Client: The target is the sporulation protein YabP from an unclassified Candidatus Arthromitus. Its sequence is: MEHKKDNSTELTKKSNILLENRRNISISGVFEVLSFDDEKVTLNTVLKKLEIIGNNLKISKLDLKNGEISITGNINECRYLDDKKVKSEKSKFSLVKKLLGKNK

The starting binder is a nanobody with this sequence: QVQLQESGGGLVQAGGSLRLSCVASGRIDDNTQLVWFRQAPGKERKFVAAILFSITNYAESVKGRFTISRDNAKNTVHLQMNSLKPEDTAVYYCHSYYGGSGDDYWGKGTQVTVSS

Predicted starting complex, target first:
Amino acid sequence: MEHKKDNSTELTKKSNILLENRRNISISGVFEVLSFDDEKVTLNTVLKKLEIIGNNLKISKLDLKNGEISITGNINECRYLDDKKVKSEKSKFSLVKKLLGKNK
Amino acid sequence: QVQLQESGGGLVQAGGSLRLSCVASGRIDDNTQLVWFRQAPGKERKFVAAILFSITNYAESVKGRFTISRDNAKNTVHLQMNSLKPEDTAVYYCHSYYGGSGDDYWGKGTQVTVSS
């Protein structure tokens, strides 16, 4: 009756997170780095946007051809963002916002 | 041991421009994370801009006015600062992080003063 369903994660979509000692986090399945600074790194992954929040964050490895990133620092949060608001602004004129940086 | 040396600071009138440079004594490549921080008198050191590979990020207060870039052949990172405001007055520090070795380095800073 029951069969395979949970056994095989996606045959083509995989994103793993390894958090070591709360000081190192390695993430696979990364398409791009959307932003980064010493307190936050935001990533597009095969499993949606992922936010890493902490202190003294540094990107210790970035290999976008293999979809991998490693971050060191004091890791406080790691959370996925599924936010449909982004789609609305994107479908209207998100390109204009990116090009002009306009907003008074 | 890598040493970082900032230059290009100085006194400038509001609305003016300055270009900061940070020269590293060691090799810089695309895997080197380079960051500019600044510290205003009596305040904590704050993030300004970062570059890793071709990916850049900026503090909201400087977006559209500042541009970070690097020249790996000269072991140098730059910060082009346009439309300067008095609140940009600070000591600007260069920071490098080498992901392979885990080493990080700080420069001694360069003063930027923007008069109104």

Where does it sit?

Consultant: On a site made mostly of strands, where the target's hydrophobic Val33, Phe36, Ile59 and Leu62 lie among polar residues such as Ser35, Asp37, Asp38, Lys58 and Ser60. Numbering runs sequentially along each chain, without an antibody scheme. Every structure and binding effect here is computed, not measured.

Client: The first step changes the binder's Ala50 to Met. This CDR2 alanine rests against the target's Phe36.

Consultant: Predicted binding is much weaker than for the starting design, our reference until something improves on it. No reliable bound arrangement emerges, so new contacts are unknown. Methionine may be too long for the space beside the ring.

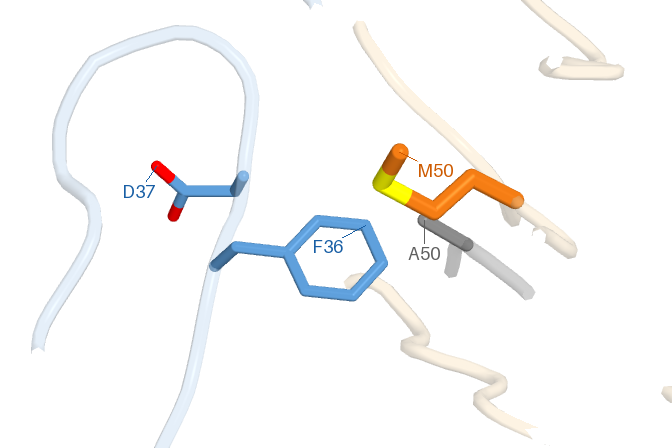
Ala50 to Met is shown with the old side chain in gray, the new one in orange, and the target's Phe36 and Asp37 in blue. Throughout, dashed lines are the polar contacts of just the one model drawn; the text follows the consensus of the predictions, so the two can differ.

Client: What about Tyr97 to Leu in the binder's CDR3? The tyrosine lies against the target's Lys58, Ile59 and Ser60.

Consultant: That gives far weaker predicted binding and an uncertain placement. Leucine probably cannot cover this stretch as a broad, flat ring does.

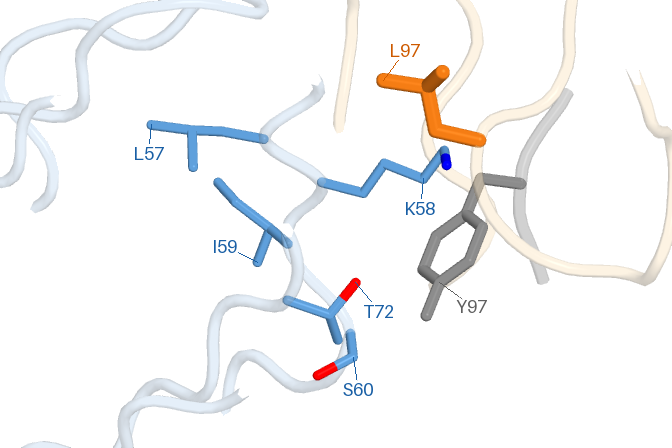
Tyr97 to Leu is overlaid on the reference pose near the target's Lys58, Ile59 and Ser60.

Client: In CDR1, the binder's Gln33 touches the target's Phe36 and hydrogen bonds to the backbone of its Ile59. How does Gln33 to Ile fare?

Consultant: Binding is predicted to be much weaker, with no dependable complex. Isoleucine's side chain cannot form that hydrogen bond, a plausible cause.

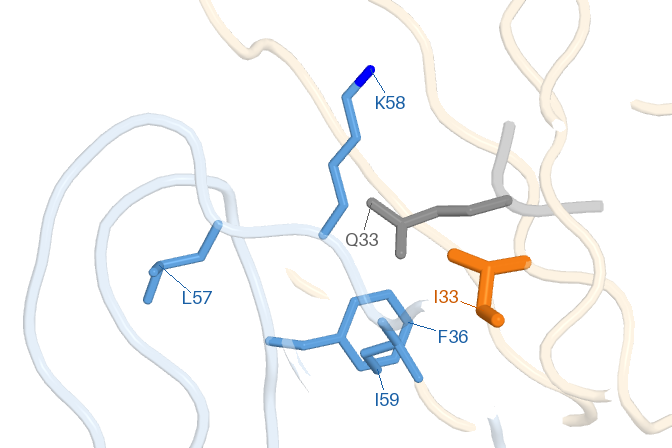
Gln33 to Ile appears with the target's Phe36, Lys58 and Ile59.

Client: And Asn57 to Gln in CDR2? The asparagine contacts the target's Ser35 and Phe36 and hydrogen bonds to the latter's backbone.

Consultant: Predicted binding becomes far weaker, and the docking is unresolved. The amide remains, but an extra carbon may push it past its backbone partner.

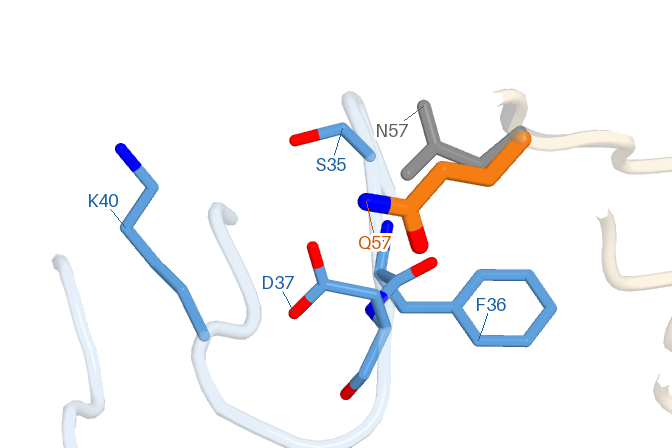
Asn57 to Gln is overlaid on the reference pose beside the target's Ser35, Phe36 and Asp37.

Client: Next is Gly99 to Asn in CDR3, where the glycine only grazes the target's Ser60.

Consultant: The result is much weaker predicted binding, without a trustworthy model of the complex. So slight an original contact does not explain the loss.

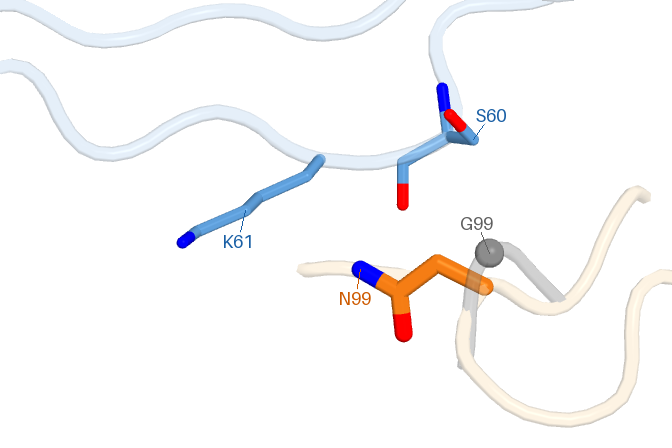
Gly99 to Asn is overlaid on the reference pose by the target's Ser60 and Lys61.

Client: This step pairs the binder's Ile51 to Leu with Tyr97 to Asn. The isoleucine brushes the target's Phe36, while the tyrosine covers its Lys58 through Ser60.

Consultant: Together they make predicted binding far weaker and leave the nanobody's position in doubt. Losing the ring could be enough, but the two effects cannot be separated.

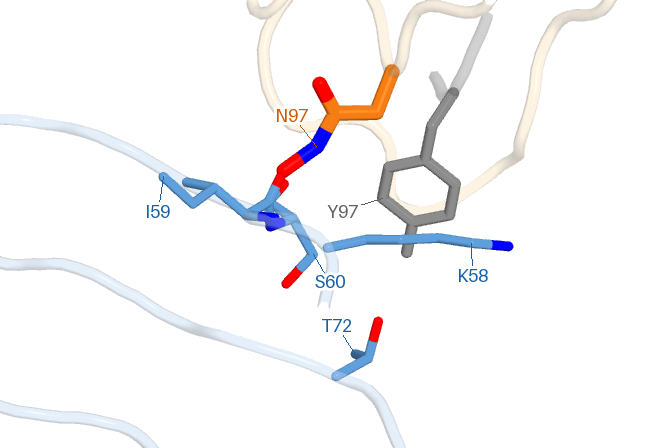
Tyr97 to Asn appears with the target's Lys58, Ile59, Ser60 and Thr72.

Client: What does the binder's Tyr97 to His do alone, over those same three target residues?

Consultant: Much weaker binding is again predicted, with no clear arrangement to inspect. A smaller, more polar ring apparently cannot stand in for tyrosine.

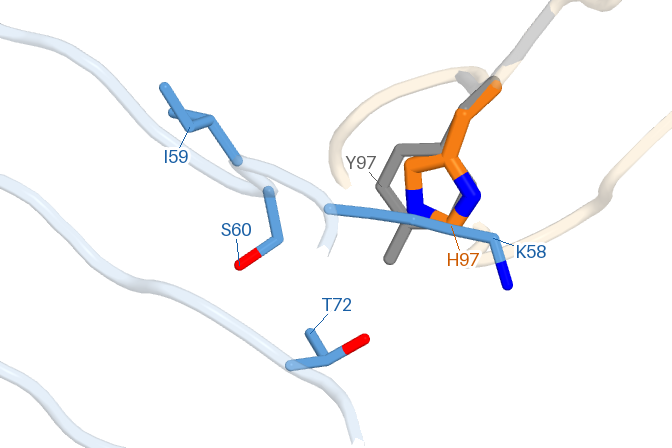
Tyr97 to His is overlaid on the reference pose near the target's Lys58, Ile59 and Ser60.

Client: Asp29 in CDR1 has no consistent contact with the target. What happens with Asp29 to Pro?

Consultant: Predicted binding is far weaker, and no convincing complex forms in the model. Contacts offer no explanation, though proline restricts the backbone and might reshape the loop carrying the binder's Gln33.

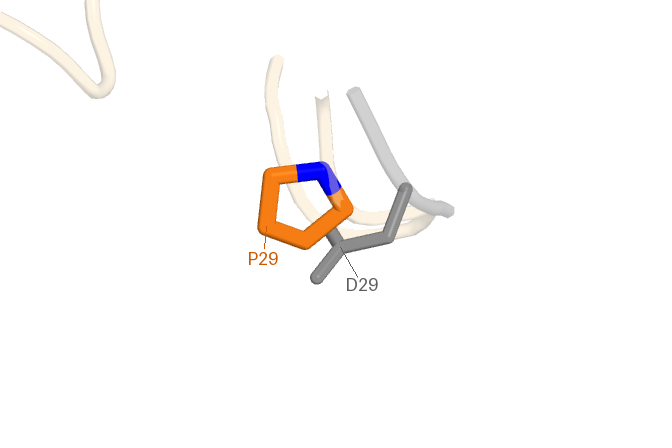
Asp29 to Pro is overlaid on the reference pose, with no target residue close enough to draw.

Client: Now take Ile55 to Leu in CDR2. The isoleucine sits against the target's Val33 and Phe36.

Consultant: Predicted binding is stronger, and this design becomes the reference. Leucine keeps both contacts and also reaches the target's Leu62, so moving the branch outward may suit this hydrophobic patch. Elsewhere, the binder's Gln33 loses its contact with the target's Phe36, and the binder's Asp104 loses its salt bridge to the target's Lys58 while still touching it.

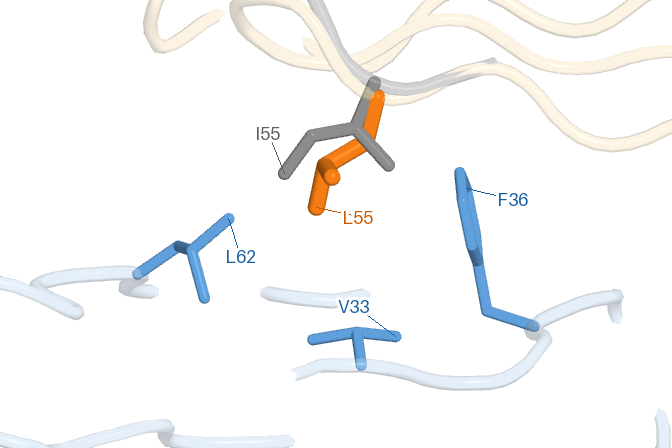
Ile55 to Leu is shown with the old binder overlaid on the new pose, beside the target's Val33, Phe36 and Leu62.

Client: With Leu55 carried forward, what about the binder's Gln33 to Trp? The glutamine still hydrogen bonds to the target's Ile59 backbone.

Consultant: This substitution makes predicted binding much weaker, and the placement is unreliable. A bulky indole probably cannot reproduce the amide's bonding geometry.

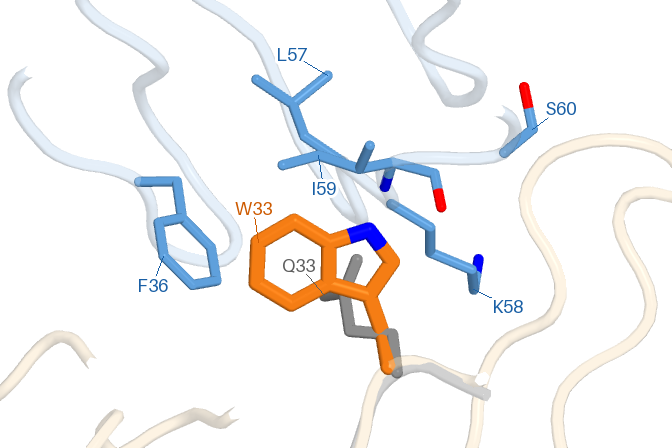
Gln33 to Trp is overlaid on the reference pose near the target's Phe36, Lys58 and Ile59.

Client: Suppose the binder's Gln33 to Trp comes with Asp104 to Glu in CDR3. The original residues contact the target's Ile59 and Lys58, respectively.

Consultant: The pair also has far weaker predicted binding than the reference, with no settled interface. A longer acidic side chain does not appear to compensate for the tryptophan.

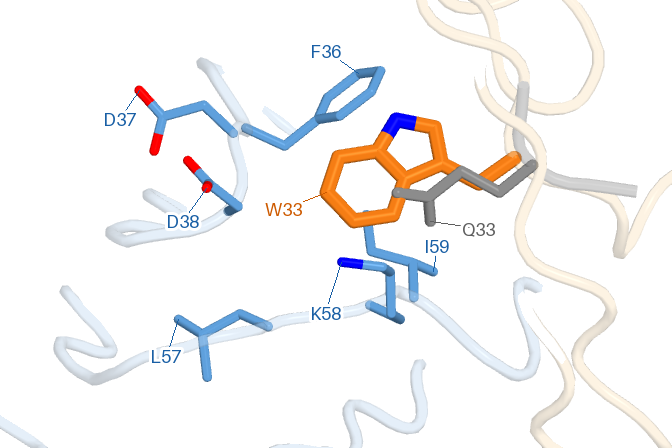
Gln33 to Trp appears with target residues including Phe36, Asp38, Lys58 and Ile59.

Client: And the binder's Gln33 to Phe, at that same link to the target's Ile59 backbone?

Consultant: Computed binding is much weaker, and the contacts cannot be assigned. Phenylalanine adds bulk and has no polar group to replace the amide, which likely matters here.

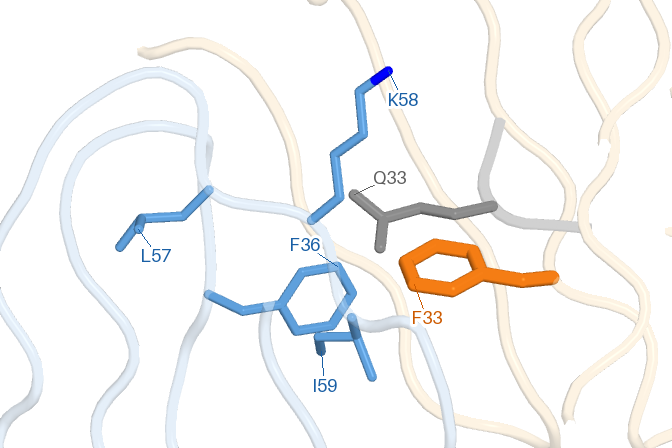
Gln33 to Phe appears beside the target's Phe36, Leu57, Lys58 and Ile59.

Client: The next step combines Ala50 to Pro and Phe53 to Tyr in CDR2. The alanine touches the target's Phe36, and the phenylalanine its Leu62.

Consultant: Predicted binding is weaker, so neither is kept. Proline still meets Phe36, but tyrosine only skims Leu62. The binder's framework Phe47 gains contact with the target's Asp38, while the binder's Asp104 leaves the target's Lys58. The nanobody may sit a little differently, and either substitution could be responsible.

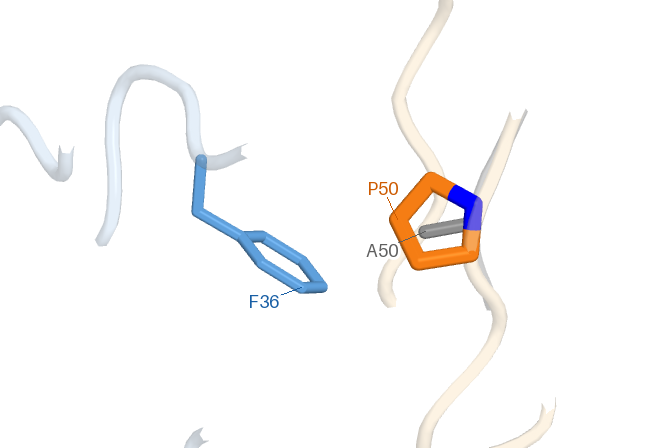
Ala50 to Pro appears next to the target's Phe36.

Client: How about the binder's Asn57 to Ser? The asparagine lies against the target's Ser35 and Phe36, bonding to the Phe36 backbone.

Consultant: Stronger binding is predicted, so Ser57 joins Leu55 in the reference. Serine keeps both contacts and the hydrogen bond, so these alone do not explain the gain. Given the glutamine result, a short polar side chain may fit more comfortably against this strand.

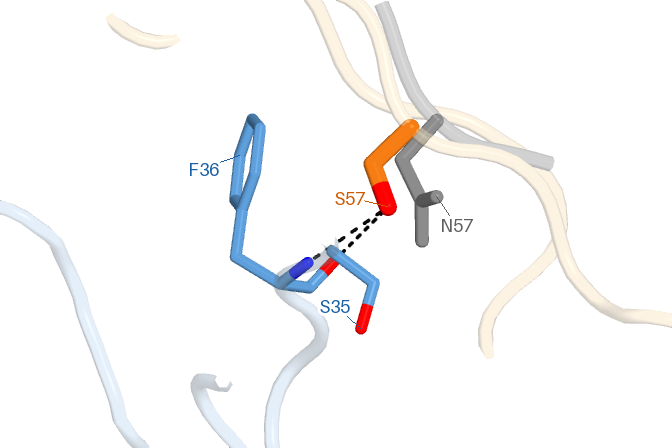
Asn57 to Ser appears with the target's Ser35 and Phe36.

Client: Then come the binder's Phe53 to Tyr and Gly99 to Gln together. The phenylalanine rests on the target's Leu62, and the glycine just brushes its Ser60.

Consultant: Predicted binding is stronger, and both enter the reference. Tyrosine keeps the Leu62 contact, while glutamine lies against Ser60 and hydrogen bonds to the target's Ile59 backbone. The binder's Leu52 also gains contact with the target's Phe36 and loses it with Leu62. The new bond is a plausible contributor, perhaps beyond the shorter asparagine's reach, but neither substitution is tested alone.

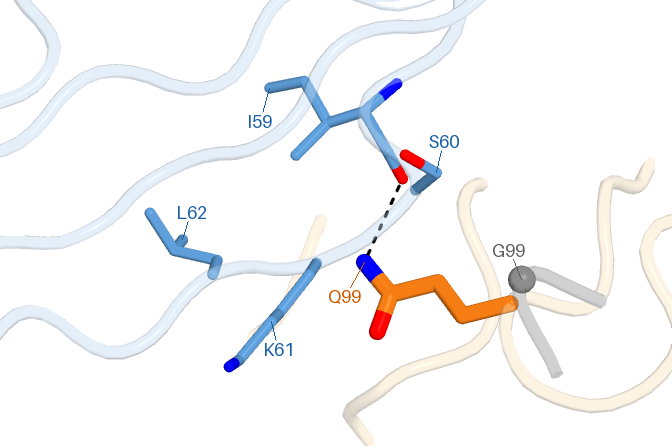
Gly99 to Gln appears with the target's Ile59, Ser60, Lys61 and Leu62.

Client: In this reference, the binder's Gln33 touches the target's Phe36 again and still bonds to its Ile59 backbone. What does Gln33 to Ser do?

Consultant: It leaves predicted binding far weaker, with no credible docking. Serine can hydrogen bond, but is probably too short to span this gap.

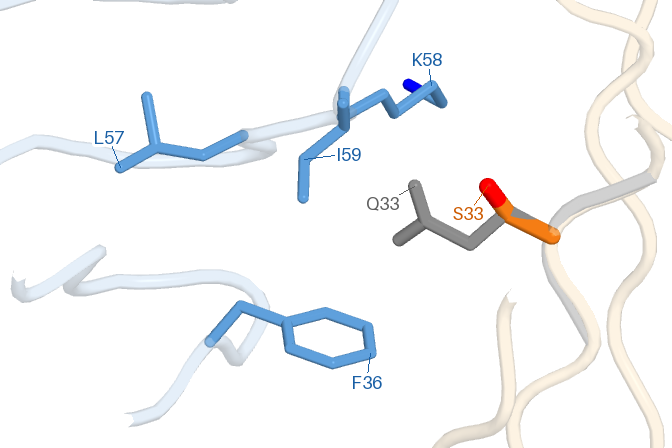
Gln33 to Ser is overlaid on the reference pose near the target's Phe36 and Ile59.

Client: And the binder's Tyr97 to Arg with Asp104 to Glu? Both original residues touch the target's Lys58, and the tyrosine also meets its Ser60.

Consultant: Predicted binding is much weaker and the interface is undefined, so the reference stands. Arginine removes the ring and may put positive charge near the lysine, although the glutamate could also contribute.

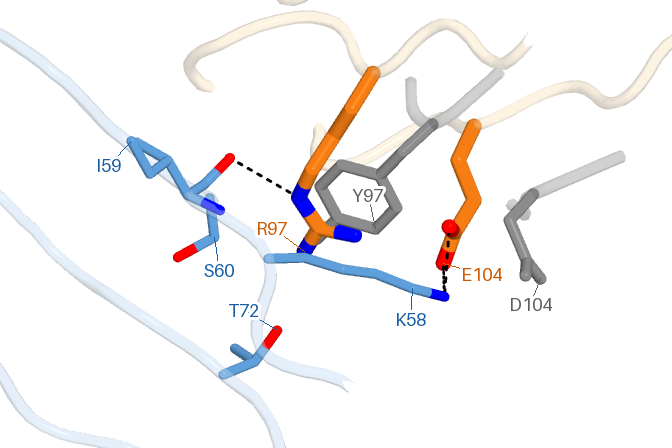
Tyr97 to Arg and Asp104 to Glu appear with the target's Lys58, Ile59, Ser60 and Thr72.

Client: Which design is best overall?

Consultant: The one carrying Phe53 to Tyr, Ile55 to Leu, Asn57 to Ser and Gly99 to Gln. Its predicted binding is far stronger than the starting design's, and its interface is modelled with confidence. Its sequence is: QVQLQESGGGLVQAGGSLRLSCVASGRIDDNTQLVWFRQAPGKERKFVAAILYSLTSYAESVKGRFTISRDNAKNTVHLQMNSLKPEDTAVYYCHSYYQGSGDDYWGKGTQVTVSS

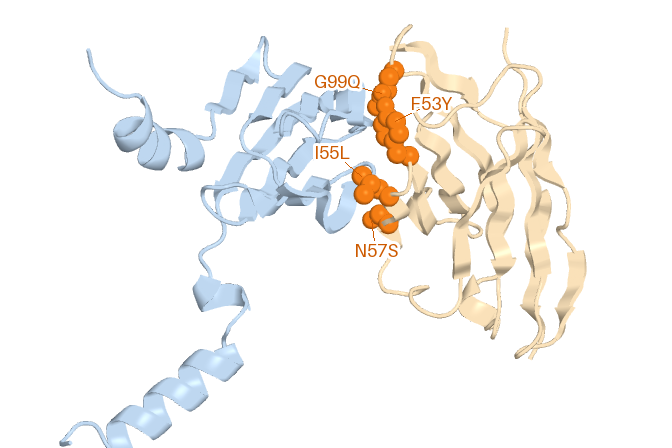
The whole final complex shows the target in pale blue and the binder in pale orange, with side chains that differ from the start as orange spheres.

Client: So what does this target want from a binder?

Consultant: The predictions favor close hydrophobic packing over the target's Val33, Phe36, Ile59 and Leu62, supplied by the binder's small Ala50, aliphatic Leu52 and Leu55, and an aromatic ring at position 53. They also favor polar side chains whose lengths suit the target's backbone: the binder's short Ser57 for Phe36, and its longer Gln33 and probably Gln99 for Ile59. The binder's Tyr97 covers the target's Lys58 and Ser60, with its Asp104 also at the lysine, while framework Phe37 and Phe47 meet the target's Asp38 and Asp37.

In the binder, the predictions argue against replacing Gln33 or Tyr97, and against methionine at 50, glutamine at 57, asparagine at 99 or proline at 29. Matching the chemical class seems insufficient here, since one carbon of length or a moved branch changes predicted binding.